The target was a DUF3781 domain-containing protein from Bacillota bacteria. Its binding site spanned helices, strands and loops, mixing hydrophobic side chains with polar and charged ones.

Target sequence: MSKQSVILELIRTHICYTPRVFQRINKKLAVNLSEVEIKDLVNHILIQPDEIKRCGKNYYIRSRKARIELTVNAGNYRLITASKYTEVDGF

The binder was a 116-residue nanobody with this starting sequence: QLQLVESGGGLVQAGGSMRLSCAASGTILLYEMGWHRQAPGKQRELVAKINLFYAEYDDSVKGRFTISRDNTKNTVYLQMNSLKVEDTAVYYCAAEQFISGSPWYWGQGTQVTVSS

Computed backbone of the complex, before any changes:
Amino acid sequence: MSKQSVILELIRTHICYTPRVFQRINKKLAVNLSEVEIKDLVNHILIQPDEIKRCGKNYYIRSRKARIELTVNAGNYRLITASKYTEVDGF
Amino acid sequence: QLQLVESGGGLVQAGGSMRLSCAASGTILLYEMGWHRQAPGKQRELVAKINLFYAEYDDSVKGRFTISRDNTKNTVYLQMNSLKVEDTAVYYCAAEQFISGSPWYWGQGTQVTVSS
């Protein structure tokens, strides 16, 4: 297994959510999704993202097709936020 | 399997307008949706695509065509204004999941004919 595949599996199996994150994600993405819809979106991105990197204490996971970057705490796997993704900076 | 059905095509005079619809058999939330077209003897080409919040257009249709989506109706639209004869083609609705390497889903197509 590649190092990225192991990290991705850890994220998929341990990702967790605080109640506040759903409202934050809706605001950041300018959408109005339910908690179930947000979890489904996140889970789909985590199946096979285009890019995953660690910077400091966070993983950054990108999907070019969705135009979304997920930010996940690497210590406790808490989803911190989801943001619109651009190709301005590859990391 | 996501099924896509296009409607709204037909005959229109140059300079006119037409709105295409694409009804999906299930939720389109987790898909990038698009419209492609194929004129006789030409390759199928992308016209417009849209994800949750971002739309992209081929240069030949910018400012004339608008793609939009209604996630509650699982429907995608293409509003076509200032139509030209060269817009004549079969228009196909397309969907691709956000997953890298996932398969595309295609509708059967709807004919748009622009007469001068």
């Amino acid at each position: 297994m590649s190092k990225q595949s192991v990290i991705l599996e850890l994220i998929r199996t341990h990702i967790c959510y605080t109640p506040r994150v759903f409202q934050r994600i809706n605001k950041k993405l300018a959408v109005n999704l339910s908690e179930v819809e947000i979890k489904d979106l996140v889970n789909h991105i985590l199946i096979q993202p285009d890019e995953i990197k660690r910077c400091g204490k966070n993983y950054y996971i990108r999907s070019r097709k969705a135009r979304i970057e997920l930010t996940v705490n690497a210590g406790n796997y808490r989803l911190i936020t989801a943001s619109k993704y651009t190709e301005v900076d590859g990391f | 399997q996501l099924q896509l059905v296009e409607s709204g095509g037909g005959l229109v005079q140059a300079g006119g307008s037409m709105r295409l619809s694409c009804a999906a058999s299930g939720t389109i939330l987790l898909y990038e949706m698009g419209w492609h077209r194929q004129a006789p003897g030409k390759q199928r080409e992308l016209v417009a695509k849209i994800n949750l919040f971002y739309a992209e257009y081929d240069d030949s249709v910018k400012g004339r065509f608008t793609i939009s989506r209604d996630n509650t109706k699982n429907t995608v639209y293409l509003q076509m204004n200032s139509l030209k004869v060269e817009d004549t083609a079969v228009y196909y609705c397309a969907a691709e999941q956000f997953i890298s390497g996932s398969p595309w889903y295609w509708g059967q197509g709807t004919q748009v004919t622009v007469s001068s």

Residues are numbered sequentially along each chain, without an antibody numbering scheme. At the start, the nanobody's CDR1 loop lay along the target helix carrying E37, L41 and H44. CDR2 sat around target A66, R67 and I68, while CDR3 reached from the helix to target K65.

All structures and binding effects described here were predicted by a model, and none was measured at the bench. Each variant made one swap in the parent sequence, meaning the best nanobody up to that point, and was judged against it. Only swaps that came out ahead were kept.

F53->E replaced a CDR2 phenylalanine that rested against target L29, I68 and K84. Predicted affinity decreased. The model could not place this variant reliably, so its contacts were uncertain, but a charged carboxylate was probably a poor match for a partly hydrophobic patch.

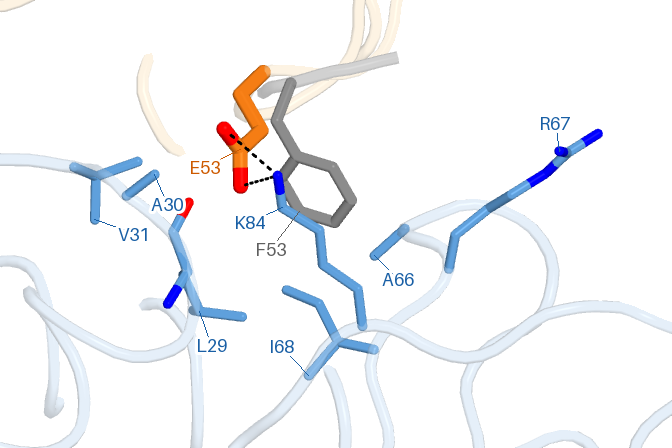
F53->E beside target L29, I68 and K84, with the old side chain in gray, the new one in orange and target residues in blue. Only one of the repeated predictions is pictured each time, with dashes for its possible hydrogen bonds; the text counts only contacts that most of the models share.

F53->Y added a hydroxyl to that same ring. The modelled interface improved greatly, and this became the parent sequence. The tyrosine lay against target R67 and K84 and hydrogen-bonded to the R67 backbone, while CDR3 gained contacts with target H44. Keeping an aromatic surface while adding a polar anchor likely explained the gain.

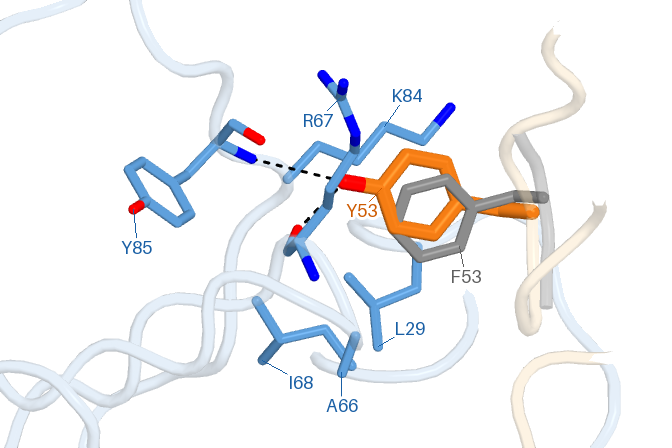
F53->Y with target R67, I68 and K84.

In CDR3, S100->P removed a serine that hydrogen-bonded to target D50. The prediction was essentially unchanged, so serine stayed. Proline touched target Q48 instead, suggesting that the D50 bond was dispensable or that the new contact offset its loss.

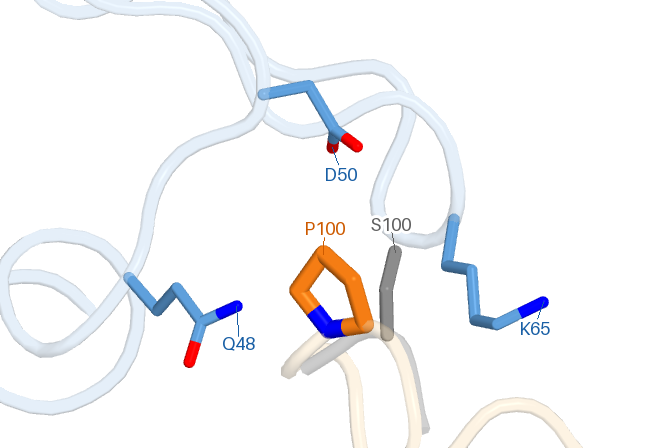
S100->P near target Q48 and D50.

Q97->K put a positive charge where a CDR3 glutamine leaned on target H44. The variant came out behind in the prediction. Lysine only grazed target H44 and K65, and nearby binder residues lost contacts with target Q48 and D50. Repulsion from K65 may have unsettled the loop.

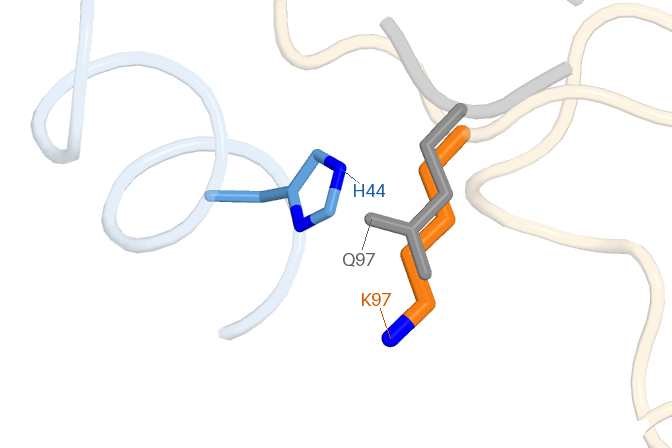
Q97->K next to target H44.

L29->S exchanged the binder's own L29, a CDR1 residue touching target L33 and E37, for a small polar one. Predicted affinity decreased sharply. Serine hydrogen-bonded to E37, but the L33 contact vanished, as did some contacts with target H44 and K65 elsewhere. The new bond apparently could not replace leucine's nonpolar bulk.

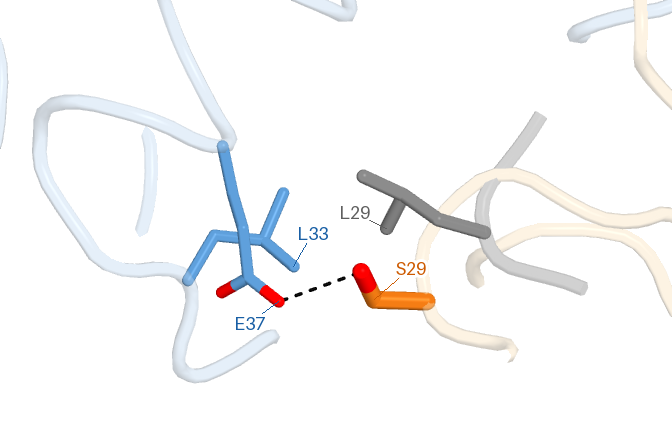
L29->S with target L33 and E37.

I99->V shortened a CDR3 isoleucine nestled against target H44, I47 and Q48. The modelled interface deteriorated. Valine still met H44 and I47 but no longer reached Q48, which may have contributed.

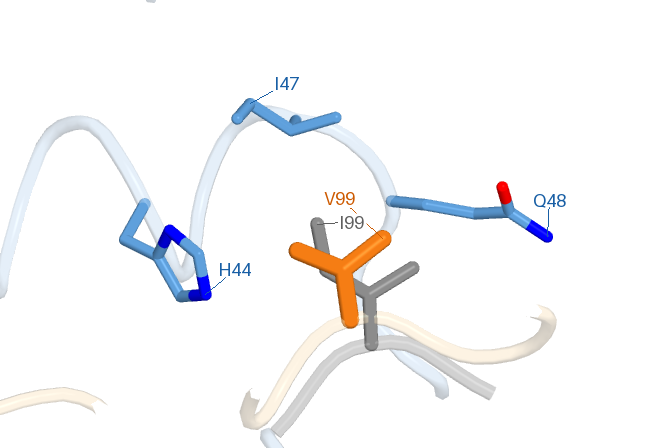
I99->V beside target H44, I47 and Q48.

I99->L kept the side chain's size at that spot but moved its branch point. This variant came out far behind in the prediction. Leucine also met only target H44 and I47, while binder Q97 lost touch with H44 and binder S100 with target D50. Shape seemed to matter beyond hydrophobicity alone.

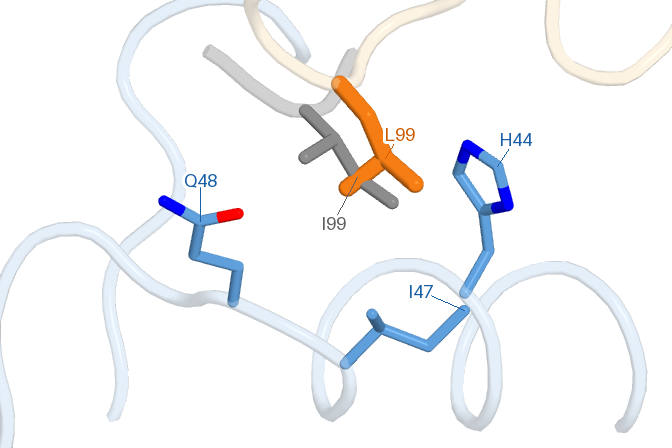
I99->L against target H44, I47 and Q48.

Back in CDR2, Y54->L replaced a tyrosine lying against target R67. Predicted affinity increased, and the swap joined Y53 in the parent sequence. Leucine touched the same arginine, so the contacts did not explain the gain, though it may have fitted the nonpolar stem of R67 more comfortably.

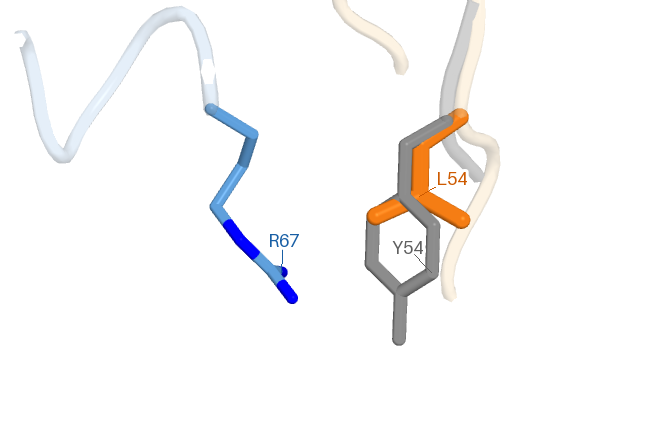
Y54->L alongside target R67.

L52->V trimmed a CDR2 leucine that touched target L41. The modelled interface deteriorated. Yet valine kept L41 and added target I68, and binder Y53 picked up target L29 and I68. The contacts offered no clear cause, a reminder that touching more residues need not mean fitting better.

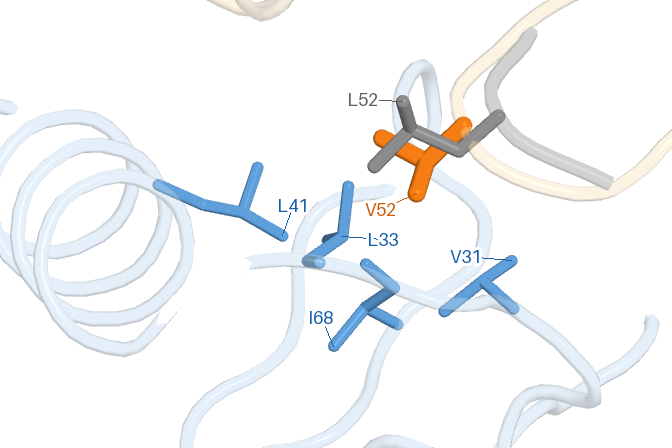
L52->V among target V31, L33, L41 and I68.

E32->L removed the charge from a CDR1 position where glutamate only brushed target K65. Predicted affinity increased greatly, and L32 entered the parent sequence alongside Y53 and L54. Leucine settled against K65, although CDR3 gave up some contacts. With binder E96 available to pair with the lysine's charge, covering its hydrocarbon stem was probably more useful than offering a second acid.

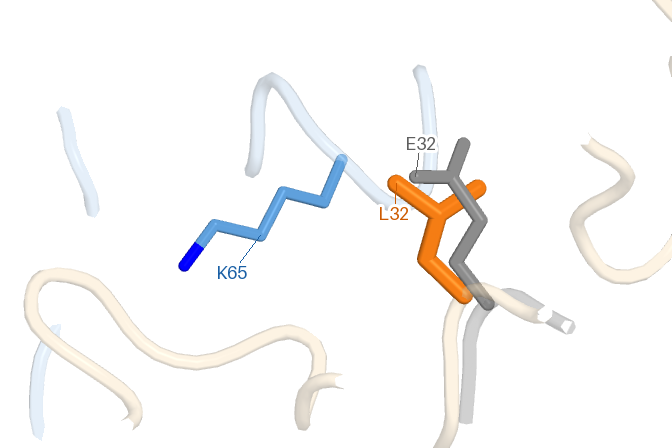
E32->L next to target K65.

F98->V took away a CDR3 ring that contacted target L41, K65 and A66, at a position whose backbone hydrogen-bonded to target S63. The modelled interface deteriorated badly. Valine kept K65 and A66 and met target H44, but lost both L41 and the S63 bond. It was likely too short to span the same surface.

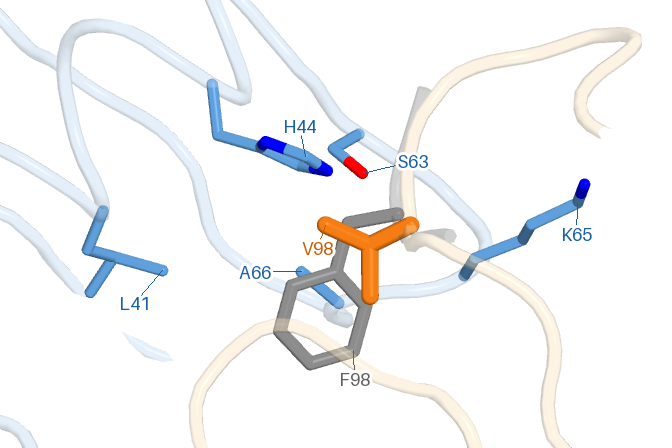
F98->V with target L41, H44, S63, K65 and A66.

I99->L was then made in the updated parent sequence, where isoleucine touched target H44 and its backbone hydrogen-bonded to target K65. Predicted affinity decreased, less steeply than before. Leucine preserved both interactions and added target I47 and Q48, so the contacts left this setback unexplained.

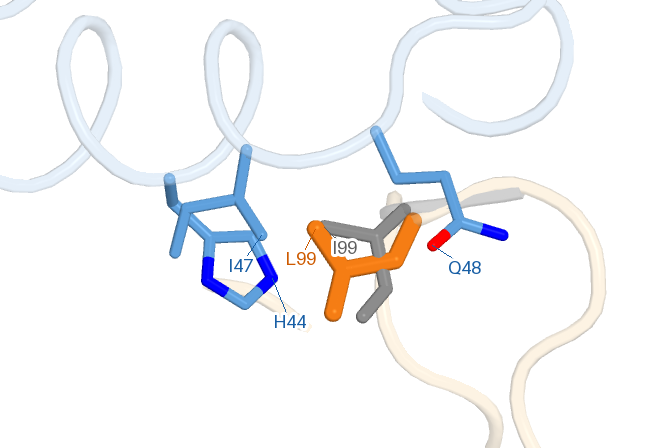
I99->L near target H44, I47 and Q48.

N51->T altered a CDR2 asparagine that touched target A66 and hydrogen-bonded to the target backbone at K65 and A66. The variant came out behind in the prediction. Threonine still touched A66 but made neither bond, presumably lacking the reach and geometry of the amide.

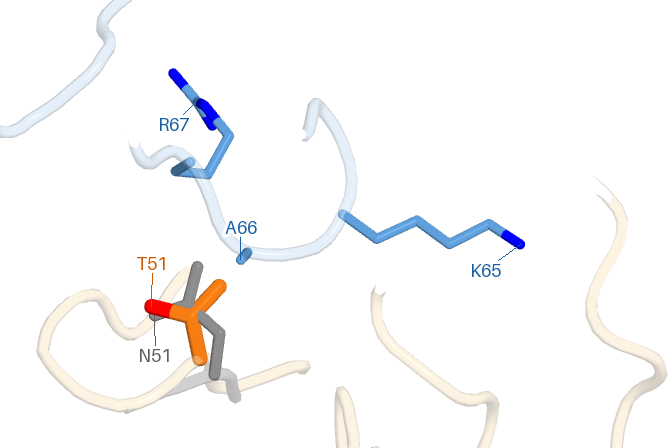
N51->T beside target K65, A66 and R67.

F98->L substituted leucine for the ring bridging target L41, K65 and A66. A large decrease in predicted affinity followed. Like valine, leucine lost target L41 and S63, and binder S100 also lost its backbone bonds to target Q48. Together, the two swaps suggested that the full ring helped seat CDR3.

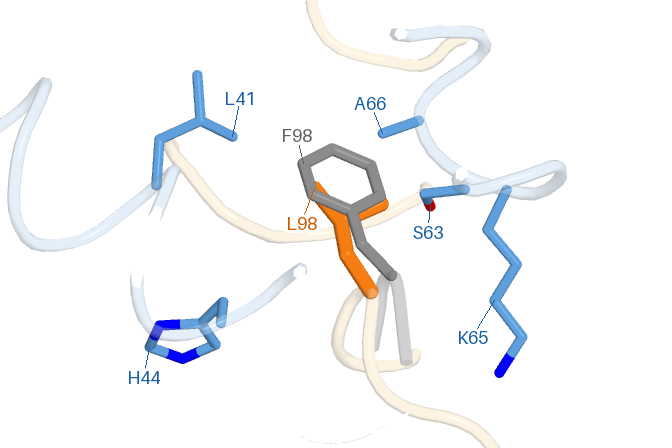
F98->L among target L41, S63, K65 and A66.

I99->Q placed a polar amide where isoleucine met target H44. The modelled interface deteriorated. Glutamine hydrogen-bonded to H44 and touched target I47, and nearby binder serines gained bonds to target D50 and K65. Binder S100 lost a backbone bond to target Q48, but the contacts gave no clear reason for the decline.

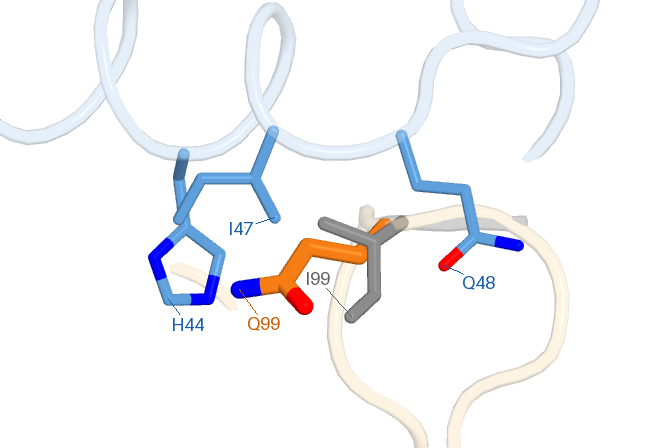
I99->Q with target H44, I47 and Q48.

Y53->F stripped the hydroxyl from the tyrosine that lay against target R67 and K84 and bonded to the R67 backbone. This reversal came out far behind in the prediction. Phenylalanine touched both residues plus target I68 but lacked the hydrogen bond, supporting the idea that the hydroxyl served as an anchor.

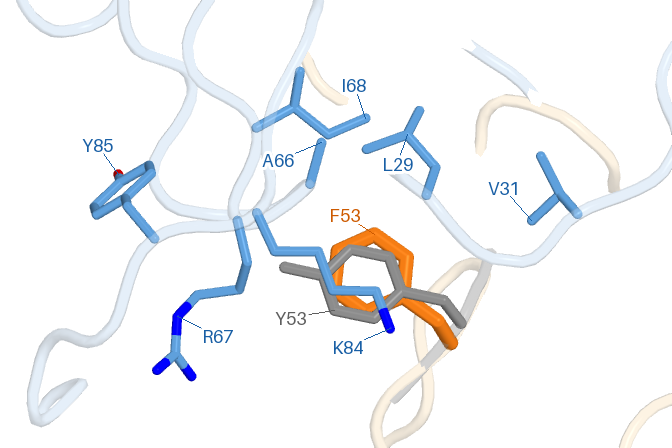
Y53->F near target R67, I68 and K84.

L54->N exchanged the leucine on target R67 for a polar residue of similar size. Predicted affinity decreased. Asparagine made only glancing contact with R67, consistent with this position needing nonpolar surface against the arginine.

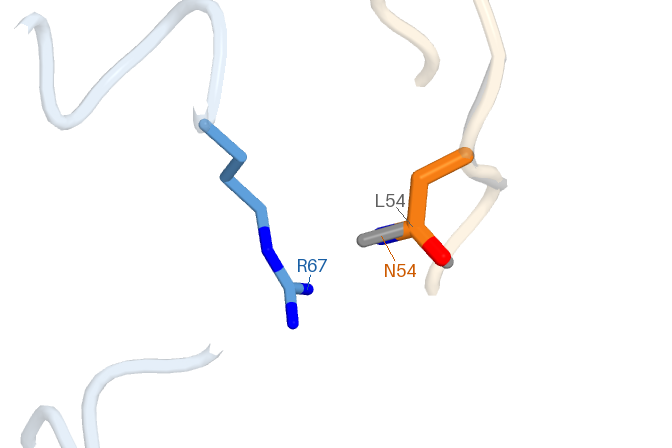
L54->N beside target R67.

Y53->D put a short acid in place of the ring against target R67 and K84. Predicted affinity decreased steeply, and the model found no dependable arrangement for the complex. As with glutamate, the nearby positive charges apparently could not compensate for losing the ring.

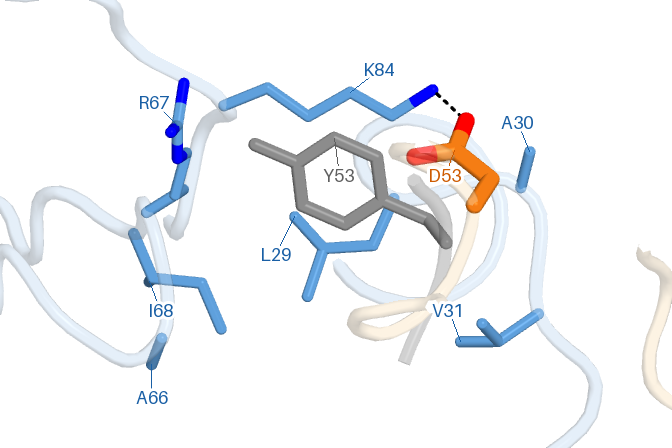
Y53->D with target L29, R67, I68 and K84.

I99->S shrank the isoleucine against target H44 to a serine. Predicted affinity held roughly level, and the parent sequence was retained. Serine kept the backbone bond to target K65 and hydrogen-bonded to H44 through both side chain and backbone, while binder S100 formed new bonds to target Q48. These may have balanced the lost bulk, although extra bonds had not sufficed for the larger glutamine.

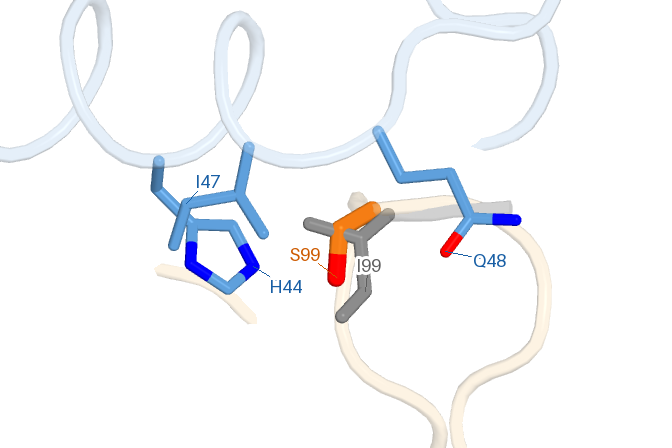
I99->S alongside target H44, I47 and Q48.

The best design overall combined E32->L + F53->Y + Y54->L. It came out far ahead of the start in the prediction, with a confidently modelled interface.

Final sequence: QLQLVESGGGLVQAGGSMRLSCAASGTILLYLMGWHRQAPGKQRELVAKINLYLAEYDDSVKGRFTISRDNTKNTVYLQMNSLKVEDTAVYYCAAEQFISGSPWYWGQGTQVTVSS

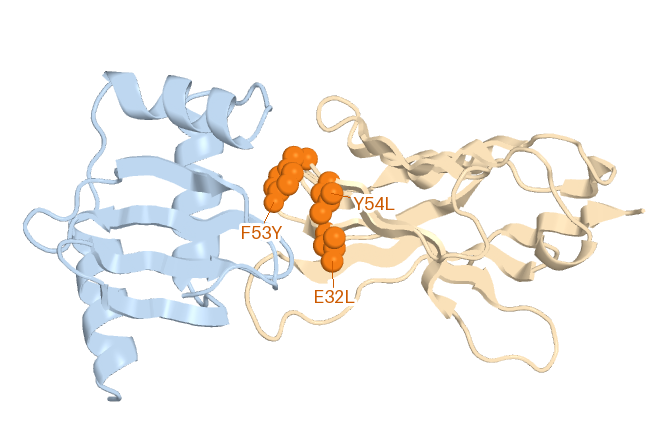
The final complex, with the target in pale blue, the nanobody in pale orange and its changed side chains L32, Y53 and L54 as orange spheres.

For this target, the predictions favored nonpolar side chains against its long basic residues, backed by well-placed polar partners. Binder L32 and L54 lay against target K65 and R67, while binder E96 and E56 supplied the respective salt bridges. In CDR2, tyrosine at 53 and asparagine at 51 were preferred, both bonding to the target backbone. Facing the helix, the model favored leucines at binder positions 29 and 52, glutamine at 97 and a full phenylalanine ring at 98. Position 99 accepted isoleucine or serine, and 100 serine or proline.

The predictions argued against acids or a bare phenyl ring at binder position 53, smaller aliphatic residues at 52 and 98, small polar ones at 29 and 54, lysine at 97, and valine, leucine or glutamine at 99. Across the modelled interface, a side chain's fit appeared to matter more than how many neighbors it touched.